# Nanobody variants against a molybdopterin synthase sulfur carrier subunit

Target, the molybdopterin synthase sulfur carrier subunit from *Nesterenkonia*: MSEHETRAVTVRLYAAAAEAAGTHELTVAVDQHPLPLTQLLEELSGRSRELARVCGQSSCLVNGTRTRAEAGTVRPGDIVDVLPPFAGG

Starting nanobody, numbered sequentially along the chain: EVQLLESGGGLVQAGDSLRLSCAASGRTFSNYLMGWFRQAPGKEREFVAAIGGIDGSTYYADSVKGRFTISRDNAKNTVYLQMNSLKPEDTAIYYCAADRFEIVSGTYSPGLFLYWGQGTQVTVSS

Predicted starting complex, target first:
Amino acid sequence: MSEHETRAVTVRLYAAAAEAAGTHELTVAVDQHPLPLTQLLEELSGRSRELARVCGQSSCLVNGTRTRAEAGTVRPGDIVDVLPPFAGG
Amino acid sequence: EVQLLESGGGLVQAGDSLRLSCAASGRTFSNYLMGWFRQAPGKEREFVAAIGGIDGSTYYADSVKGRFTISRDNAKNTVYLQMNSLKPEDTAIYYCAADRFEIVSGTYSPGLFLYWGQGTQVTVSS
């Protein structure tokens, strides 16, 4: 994780989000311009119809802090957790 | 508007080389995973190669390892596929693809990519 911190953001996917994506962890390169969380989530959602549905129901944490998509940005080294509702998908 | 435009396809003989290019526009893709897929008549689209945006790590399908090389030129917003020792089995439409996210495994399916080009035909005669 630290070996990529100069350009990388880690996206951790839980429960139905992990199932829809086929992985529990993705990485993305981010330069000096912060990436809006809405754009990250839009591009994640574009990967499949199921992932779009799950992401639309999910909460996000940026570095452990609950963050609304329209208010958030991510920078190199950040960790985003995508948390679907507990009772399933 | 994001566009990926492939070029460099054509008709060649077995054993020949070709270099495909994929010029990206509408967005800078230096931070993106870029890749190549191919589709032969009657078959599903299959992974060929990818190059990561974080550190430039490369990934190849077993069928092309040692013969194909993927590279990128971020200043030109372009990714390349150098195809050496071409075989008739390499005949296909080759598609450029891009996605912001990377996975560790290096096994990539078409469903993992958000952006796609229109494809360029490569035909290898025996």
């Amino acid at each position: 994780m630290s070996e990529h911190e100069t350009r990388a953001v880690t996206v951790r996917l839980y429960a139905a989000a992990a199932e829809a994506a086929g992985t529990h962890e993705l990485t993305v390169a981010v330069d000096q311009h912060p990436l809006p969380l809405t754009q990250l989530l839009e591009e994640l959602s574009g990967r499949s119809r199921e992932l779009a549905r799950v992401c639309g129901q999910s909460s996000c944490l940026v570095n452990g802090t609950r963050t609304r998509a329209e208010a958030g940005t991510v920078r190199p080294g950040d960790i985003v957790d995508v948390l679907p509702p507990f009772a399933g998908g | 508007e994001v566009q990926l435009l492939e070029s460099g396809g054509g008709l060649v003989q077995a054993g020949d080389s070709l270099r495909l290019s994929c010029a990206a526009s509408g967005r800078t893709f230096s931070n993106y995973l870029m890749g190549w897929f191919r589709q032969a008549p009657g078959k599903e689209r299959e992974f060929v190669a990818a190059i990561g945006g974080i550190d430039g790590s490369t990934y190849y399908a077993d069928s092309v390892k040692g013969r194909f090389t993927i590279s990128r030129d971020n200043a030109k917003n372009t990714v390349y596929l150098q195809m050496n020792s071409l075989k008739p089995e390499d005949t296909a439409i080759y598609y450029c693809a891009a996605d912001r996210f990377e996975i560790v495994s290096g096994t990539y399916s078409p469903g993992l990519f958000l952006y796609w080009g229109q494809g360029t035909q490569v035909t290898v005669s025996s």

All structures and effects described here come from computational prediction, not from measurement.

## Variant 1: D99M/R100Y/E102Y/Y115N

The starting nanobody is our first reference. In its CDR3, Asp99 and Arg100 form salt bridges with the target's Arg47 and Glu43. Glu102 hydrogen-bonds backbone to backbone with target Thr27, and Tyr115 grazes Glu43.

The variant ranks far worse and cannot be placed reliably on the target. Losing the charge pairs is a plausible cause.

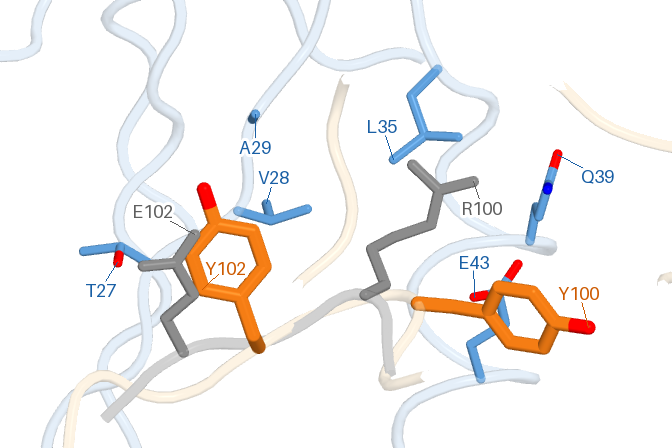
R100Y/E102Y overlaid on the reference pose near target Thr27, Val28 and Glu43, with old side chains gray, new ones orange and target residues blue. Dashes in these pictures mark polar contacts in a single prediction; the text goes by what most predictions agree on, which may be fewer bonds.

## Variant 2: F29L/L112S/L114D

Phe29 in CDR1 has no steady contact. In CDR3, Leu112 brushes target Arg47, while Leu114 rests against target Glu43 and Gly46.

These substitutions are predicted to diminish binding sharply, and no dependable pose emerges. Asp114 would put a carboxylate beside Glu43, which may repel it.

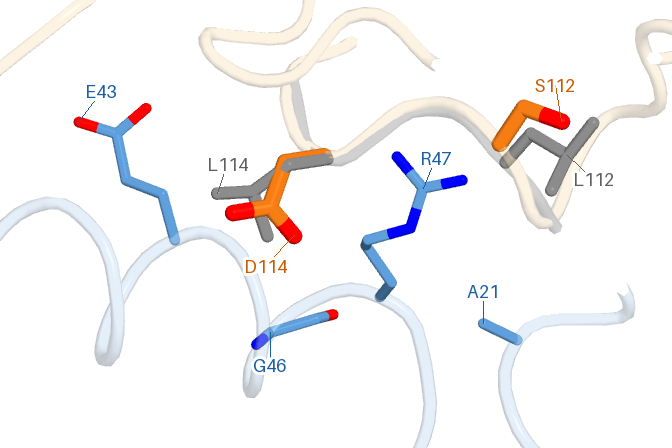
L114D/L112S overlaid on the reference pose near target Glu43, Gly46 and Arg47.

## Variant 3: D99G/F101L/L114I

Asp99 pairs with target Arg47, and Leu114 leans on the same helix. Phe101 sits between strand and helix, among target Leu26, Val28, Leu40, Glu43 and Leu44.

The variant ranks much worse, with an uncertain pose. Leucine may underfill this largely hydrophobic site, though the missing Asp99 charge could matter as much.

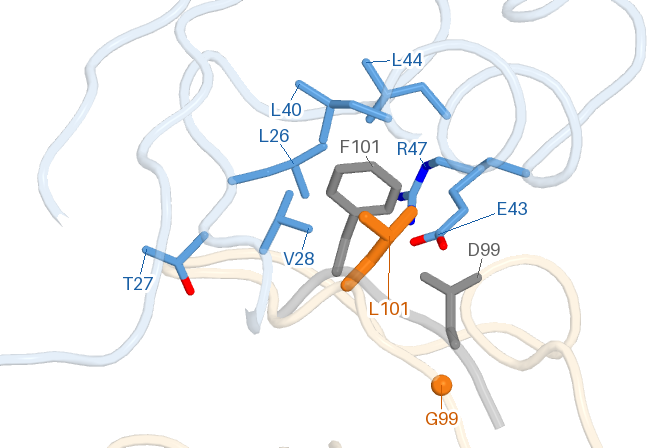
F101L/D99G with target Leu26, Val28, Leu40, Leu44 and Arg47.

## Variant 4: Y32Q/F101L/L114Y

Tyr32 in CDR1 hydrogen-bonds to target Glu43, which Phe101 and Leu114 also touch.

The combination is predicted to destabilize the complex severely, leaving its geometry unresolved. The loss of the Phe101 ring is again a suspect, but it is not tested alone.

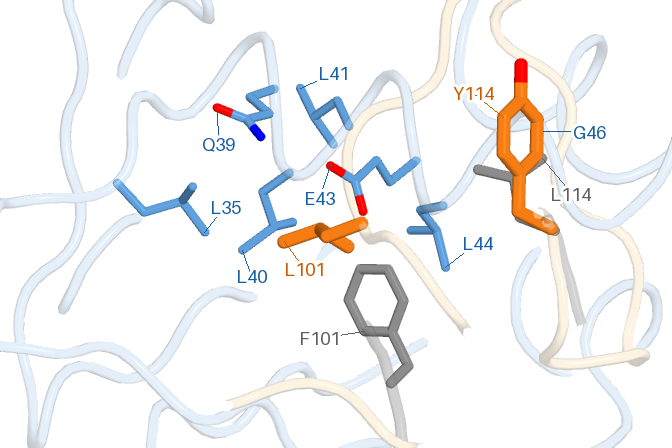
F101L/L114Y overlaid on the reference pose near target Leu40, Glu43, Leu44 and Gly46.

## Variant 5: F29I/G53S

Phe29 makes no lasting contact, whereas Gly53 in CDR2 hydrogen-bonds through its backbone to target Arg7.

This pair is predicted to boost binding and becomes the reference. Ser53 keeps the bond, and Ile29 stays off the target. The binder's Arg100 gains a hydrogen bond to the backbone of target Ala29. Meanwhile, binder Tyr32 loses its bond to Glu43, and Ile54 its contacts with Arg7 and Val28. Serine, being less flexible than glycine, may steady CDR2.

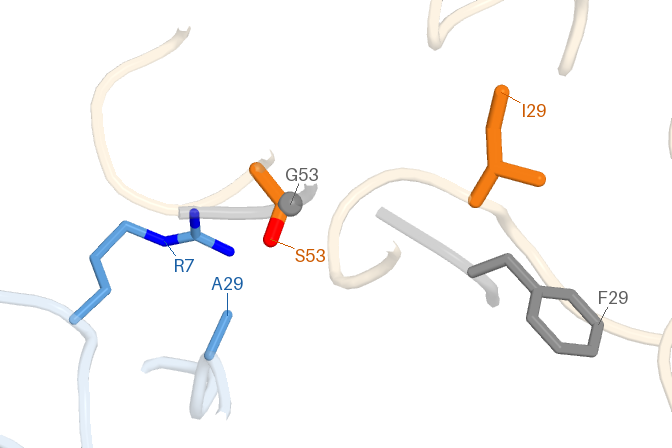
G53S/F29I with target Arg7 and Ala29.

## Variant 6: S53G/D55G/V104I/G111S

Ser53 bonds to target Arg7, and Val104 in CDR3 lies against target Glu25. Asp55 and Gly111 have no steady partner.

The variant ranks far worse. Ile104 still meets Glu25 and Ser111 skims Arg47, but Gly53 and binder Asn31 both let go of Arg7. Binder Tyr32 and Arg100 make new contacts with target Ala29 as Ile54 leaves it. The added glycines may loosen CDR2.

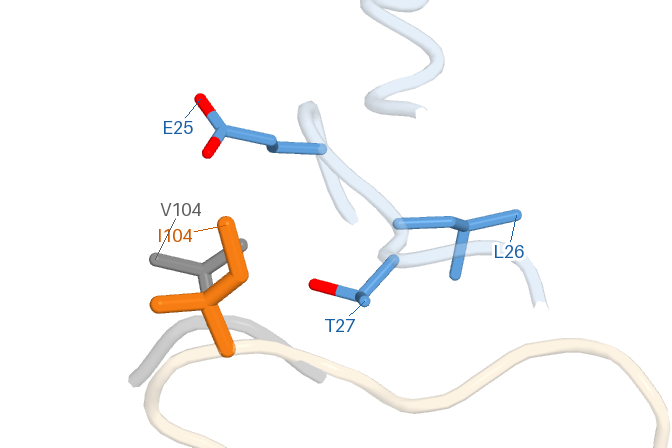
V104I with target Glu25, Leu26 and Thr27.

## Variant 7: N31K/E102V/V104H

Asn31 in CDR1 hydrogen-bonds to the target's Arg7 and Asp31 and touches its Ala29. Glu102 and Val104 lie along the target strand, at Thr27 and Glu25.

Predicted binding is greatly diminished, and the nanobody finds no convincing placement. Lysine cannot accept a hydrogen bond as asparagine does, and its charge may repel Arg7.

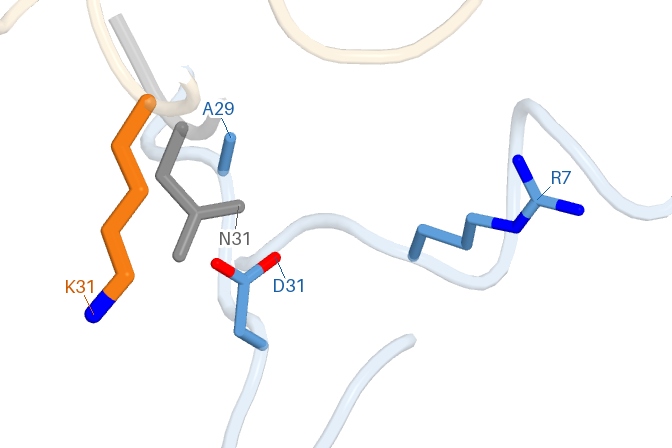
N31K with target Arg7, Ala29 and Asp31.

## Variant 8: S53G/I103V/V104P/T107R

Ser53 holds target Arg7. In CDR3, Ile103 lightly touches target Glu25 and Leu26, Val104 rests on Glu25, and Thr107 is free.

This variant ranks worse. Gly53 keeps the Arg7 bond, Pro104 stays on Glu25, Val103 also grazes target Thr23, and Arg107 finds no partner. Such similar contacts do not explain the decline.

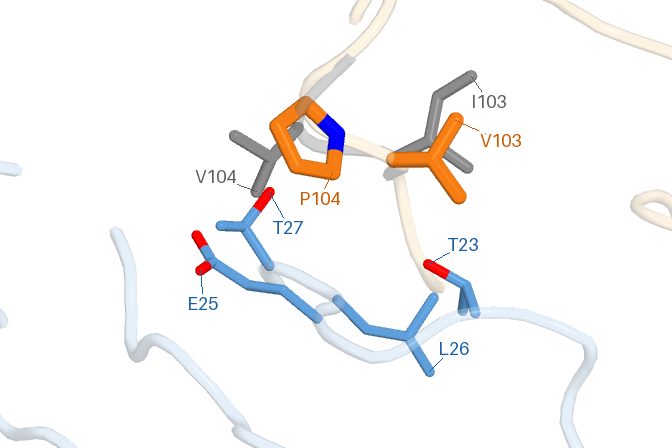
V104P/I103V with target Thr23, Glu25 and Leu26.

## Variant 9: N31M/I54Y/E102W/L112E

Asn31 links target Arg7 and Asp31, and Ile54 in CDR2 covers target Ala8, Thr27 and Ala29. Glu102 bonds to the Thr27 backbone, and Leu112 just reaches target Arg47.

The predicted complex is strongly destabilized, with no trustworthy pose. Methionine gives up the amide's hydrogen bonds, and the large aromatics may crowd the strand.

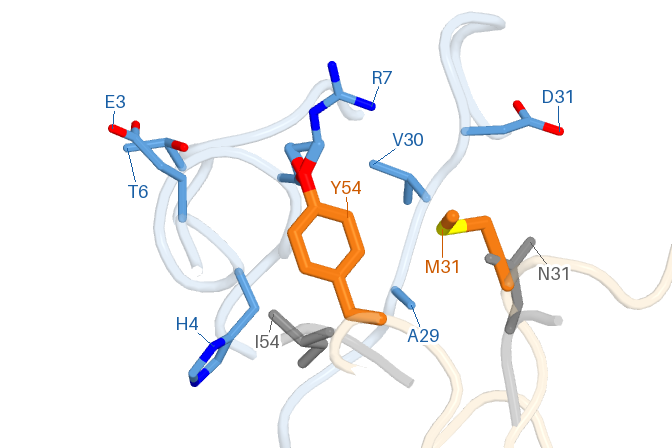
I54Y/N31M with target His4, Arg7, Ala29 and Asp31.

## Variant 10: G56D/V104P/T107R/L112S

Gly56 in CDR2 and Thr107 have no steady contacts. Val104 lies on target Glu25, and Leu112 brushes target Arg47.

The set is predicted to stabilize the complex and is carried forward as the reference. Contacts are essentially unchanged, so the reason is unclear, although proline might stiffen CDR3. Variant 8 also carries V104P/T107R, which suggests that S53G or I103V is the liability there.

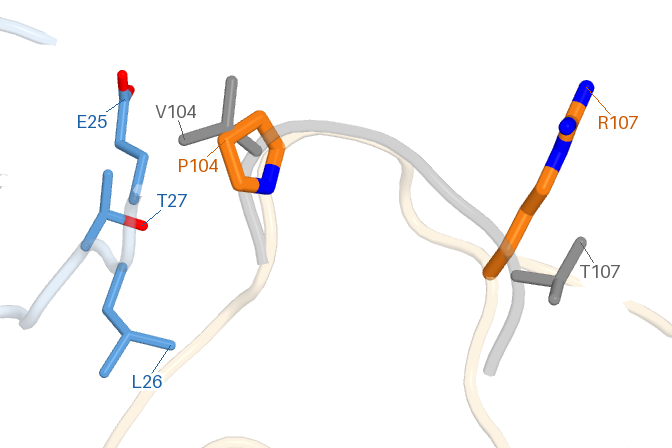
V104P/T107R with target Glu25, Leu26 and Thr27.

## Variant 11: L33V/S57R/G111S

Leu33, Ser57 and Gly111 lie in CDR1, CDR2 and CDR3 respectively, and none touches the target consistently.

The variant ranks better and takes over as the reference. The new residues also lack steady contacts. However, binder Pro104 now reaches target Leu26, while Arg100 packs less against target Glu43 but retains the salt bridge. The benefit is probably indirect, through loop shape.

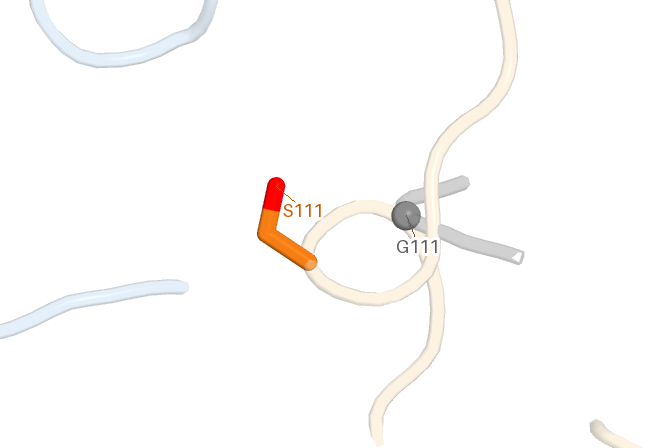
G111S, with no target residue close enough to be drawn.

## Variant 12: S53G/P104A

Ser53 bonds to target Arg7, and Pro104 lies across target Glu25 and Leu26.

The pair is predicted to diminish binding greatly. Gly53 only skims Arg7 and Ala29, and Ala104 keeps Glu25 but loses Leu26. Both substitutions free the backbone, which may make these contacts harder to hold.

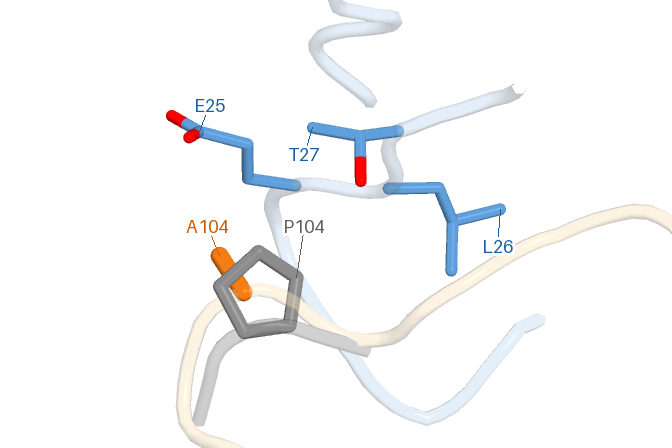
P104A with target Glu25, Leu26 and Thr27.

## Variant 13: D99T/F101Y/P104G

Asp99 pairs with target Arg47, which now also borders the Phe101 site. Pro104 rests on target Glu25 and Leu26.

The result ranks far worse. Thr99 and Gly104 disengage, and Tyr101 keeps target Leu26, Val28 and Leu44 but loses Leu40, Glu43 and Arg47. New contacts, including binder Arg27 to target Glu43 and binder Ser30 to target Arg7, do not compensate. The hydroxyl may suit this greasy site poorly, though its effect is not isolated.

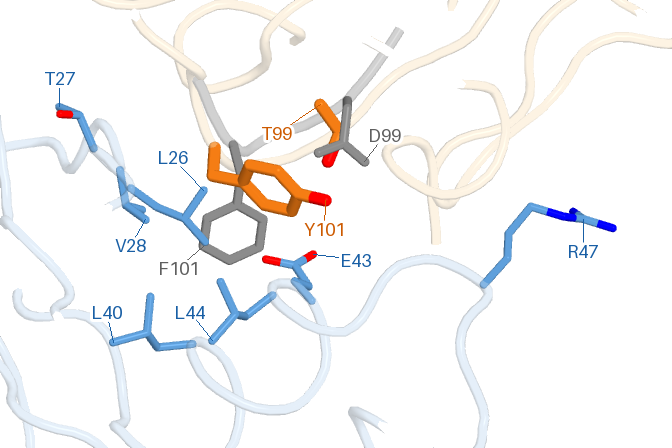
F101Y/D99T with target Leu26, Val28, Leu40, Leu44 and Arg47.

## Variant 14: N31S/R100Y/S111Y/S112I

Asn31 bonds to target Arg7 and Asp31. Arg100 engages target Val28, the Ala29 backbone and Glu43. Ser111 is free, and Ser112 grazes target Arg47.

A large destabilization of the complex is predicted. Ser31 loses contact, binder Ser53 releases Arg7, and Tyr100 merely leans on Glu43. Tyr111 brushes Arg47 and the Ile112 backbone bonds to it, but this probably cannot replace the lost salt bridge and hydrogen bonds.

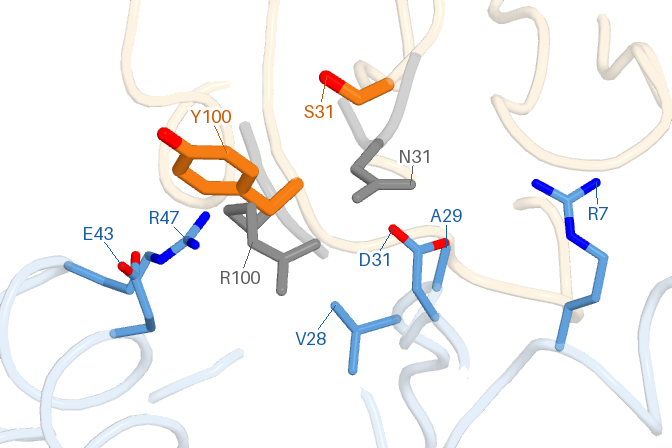
R100Y/N31S with target Arg7, Ala29, Asp31 and Glu43.

## Variant 15: N31M/S53W/R100Y/I103L

Asn31 and Ser53 both hold target Arg7, and Arg100 pairs with target Glu43. Ile103 makes only glancing contacts around target Leu26.

The variant ranks much worse, and its position on the target is indeterminate. Polar anchors are removed, and tryptophan may be too bulky beside Arg7.

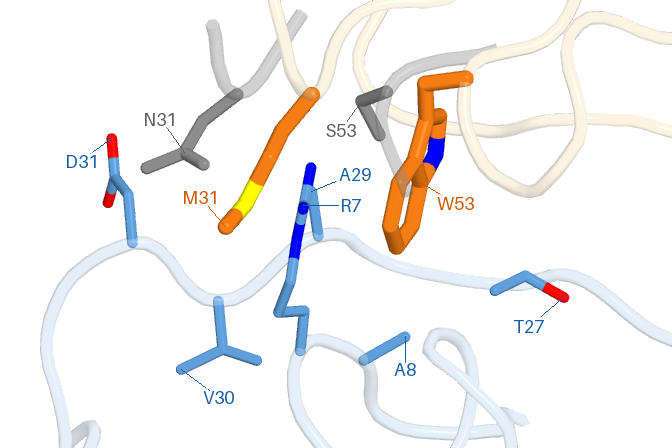
N31M/S53W with target Arg7, Ala8, Ala29 and Asp31.

## Variant 16: N31Q/S105H

Asn31 bridges the target's Arg7 and Asp31, while Ser105 in CDR3 skims target Thr23.

These substitutions are predicted to diminish binding. Gln31 touches Asp31 but forms neither hydrogen bond, and His105 has no steady contact. Binder Pro104 loses target Leu26, although Arg100 regains its packing against Glu43. An extra methylene probably misplaces the amide at position 31.

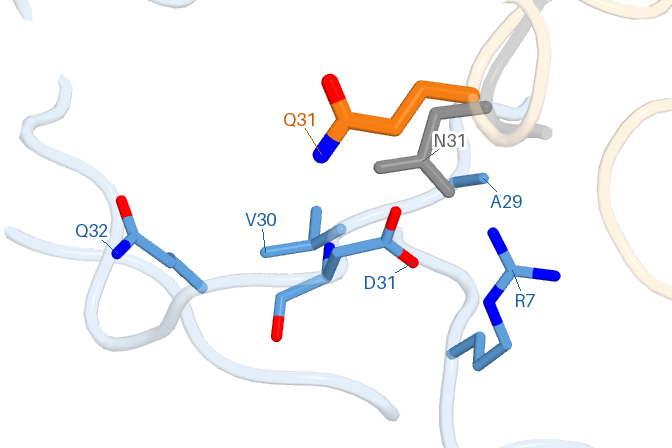
N31Q with target Arg7, Ala29 and Asp31.

## What the predictions favor

The best design is variant 11, which carries F29I/L33V/G53S/G56D/S57R/V104P/T107R/G111S/L112S. It ranks far better than the start and has a confidently modelled interface.

Final sequence: EVQLLESGGGLVQAGDSLRLSCAASGRTISNYVMGWFRQAPGKEREFVAAIGSIDDRTYYADSVKGRFTISRDNAKNTVYLQMNSLKPEDTAIYYCAADRFEIPSGRYSPSSFLYWGQGTQVTVSS

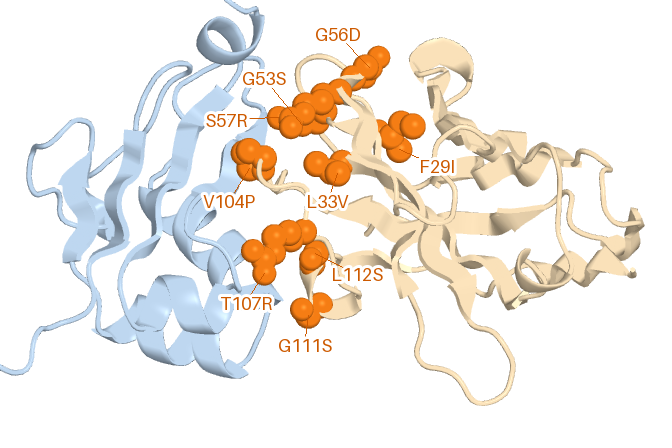
The whole final complex, with the target pale blue, the binder pale orange and side chains that differ from the start as orange spheres.

Because substitutions always come in groups, individual preferences are inferences. The predictions favor phenylalanine at binder position 101, filling the site lined by target Leu26, Val28, Leu40 and Leu44. Beside it, acidic Asp99 and basic Arg100 complement the target helix at Arg47 and Glu43. Glu102 pairs its backbone with target Thr27, and a compact, rigid Pro104 suits Glu25 and Leu26.

Around target Arg7, the favored arrangement is a short amide at binder position 31, a small serine at 53 and an aliphatic Ile54 against target His4, Ala8 and Ala29.

The predictions argue against neutralizing positions 99 and 100, replacing Phe101 or Asn31, and putting glycine or bulky aromatics at the CDR2 contacts. The variants that improve leave these anchors in place and change mostly peripheral loop residues.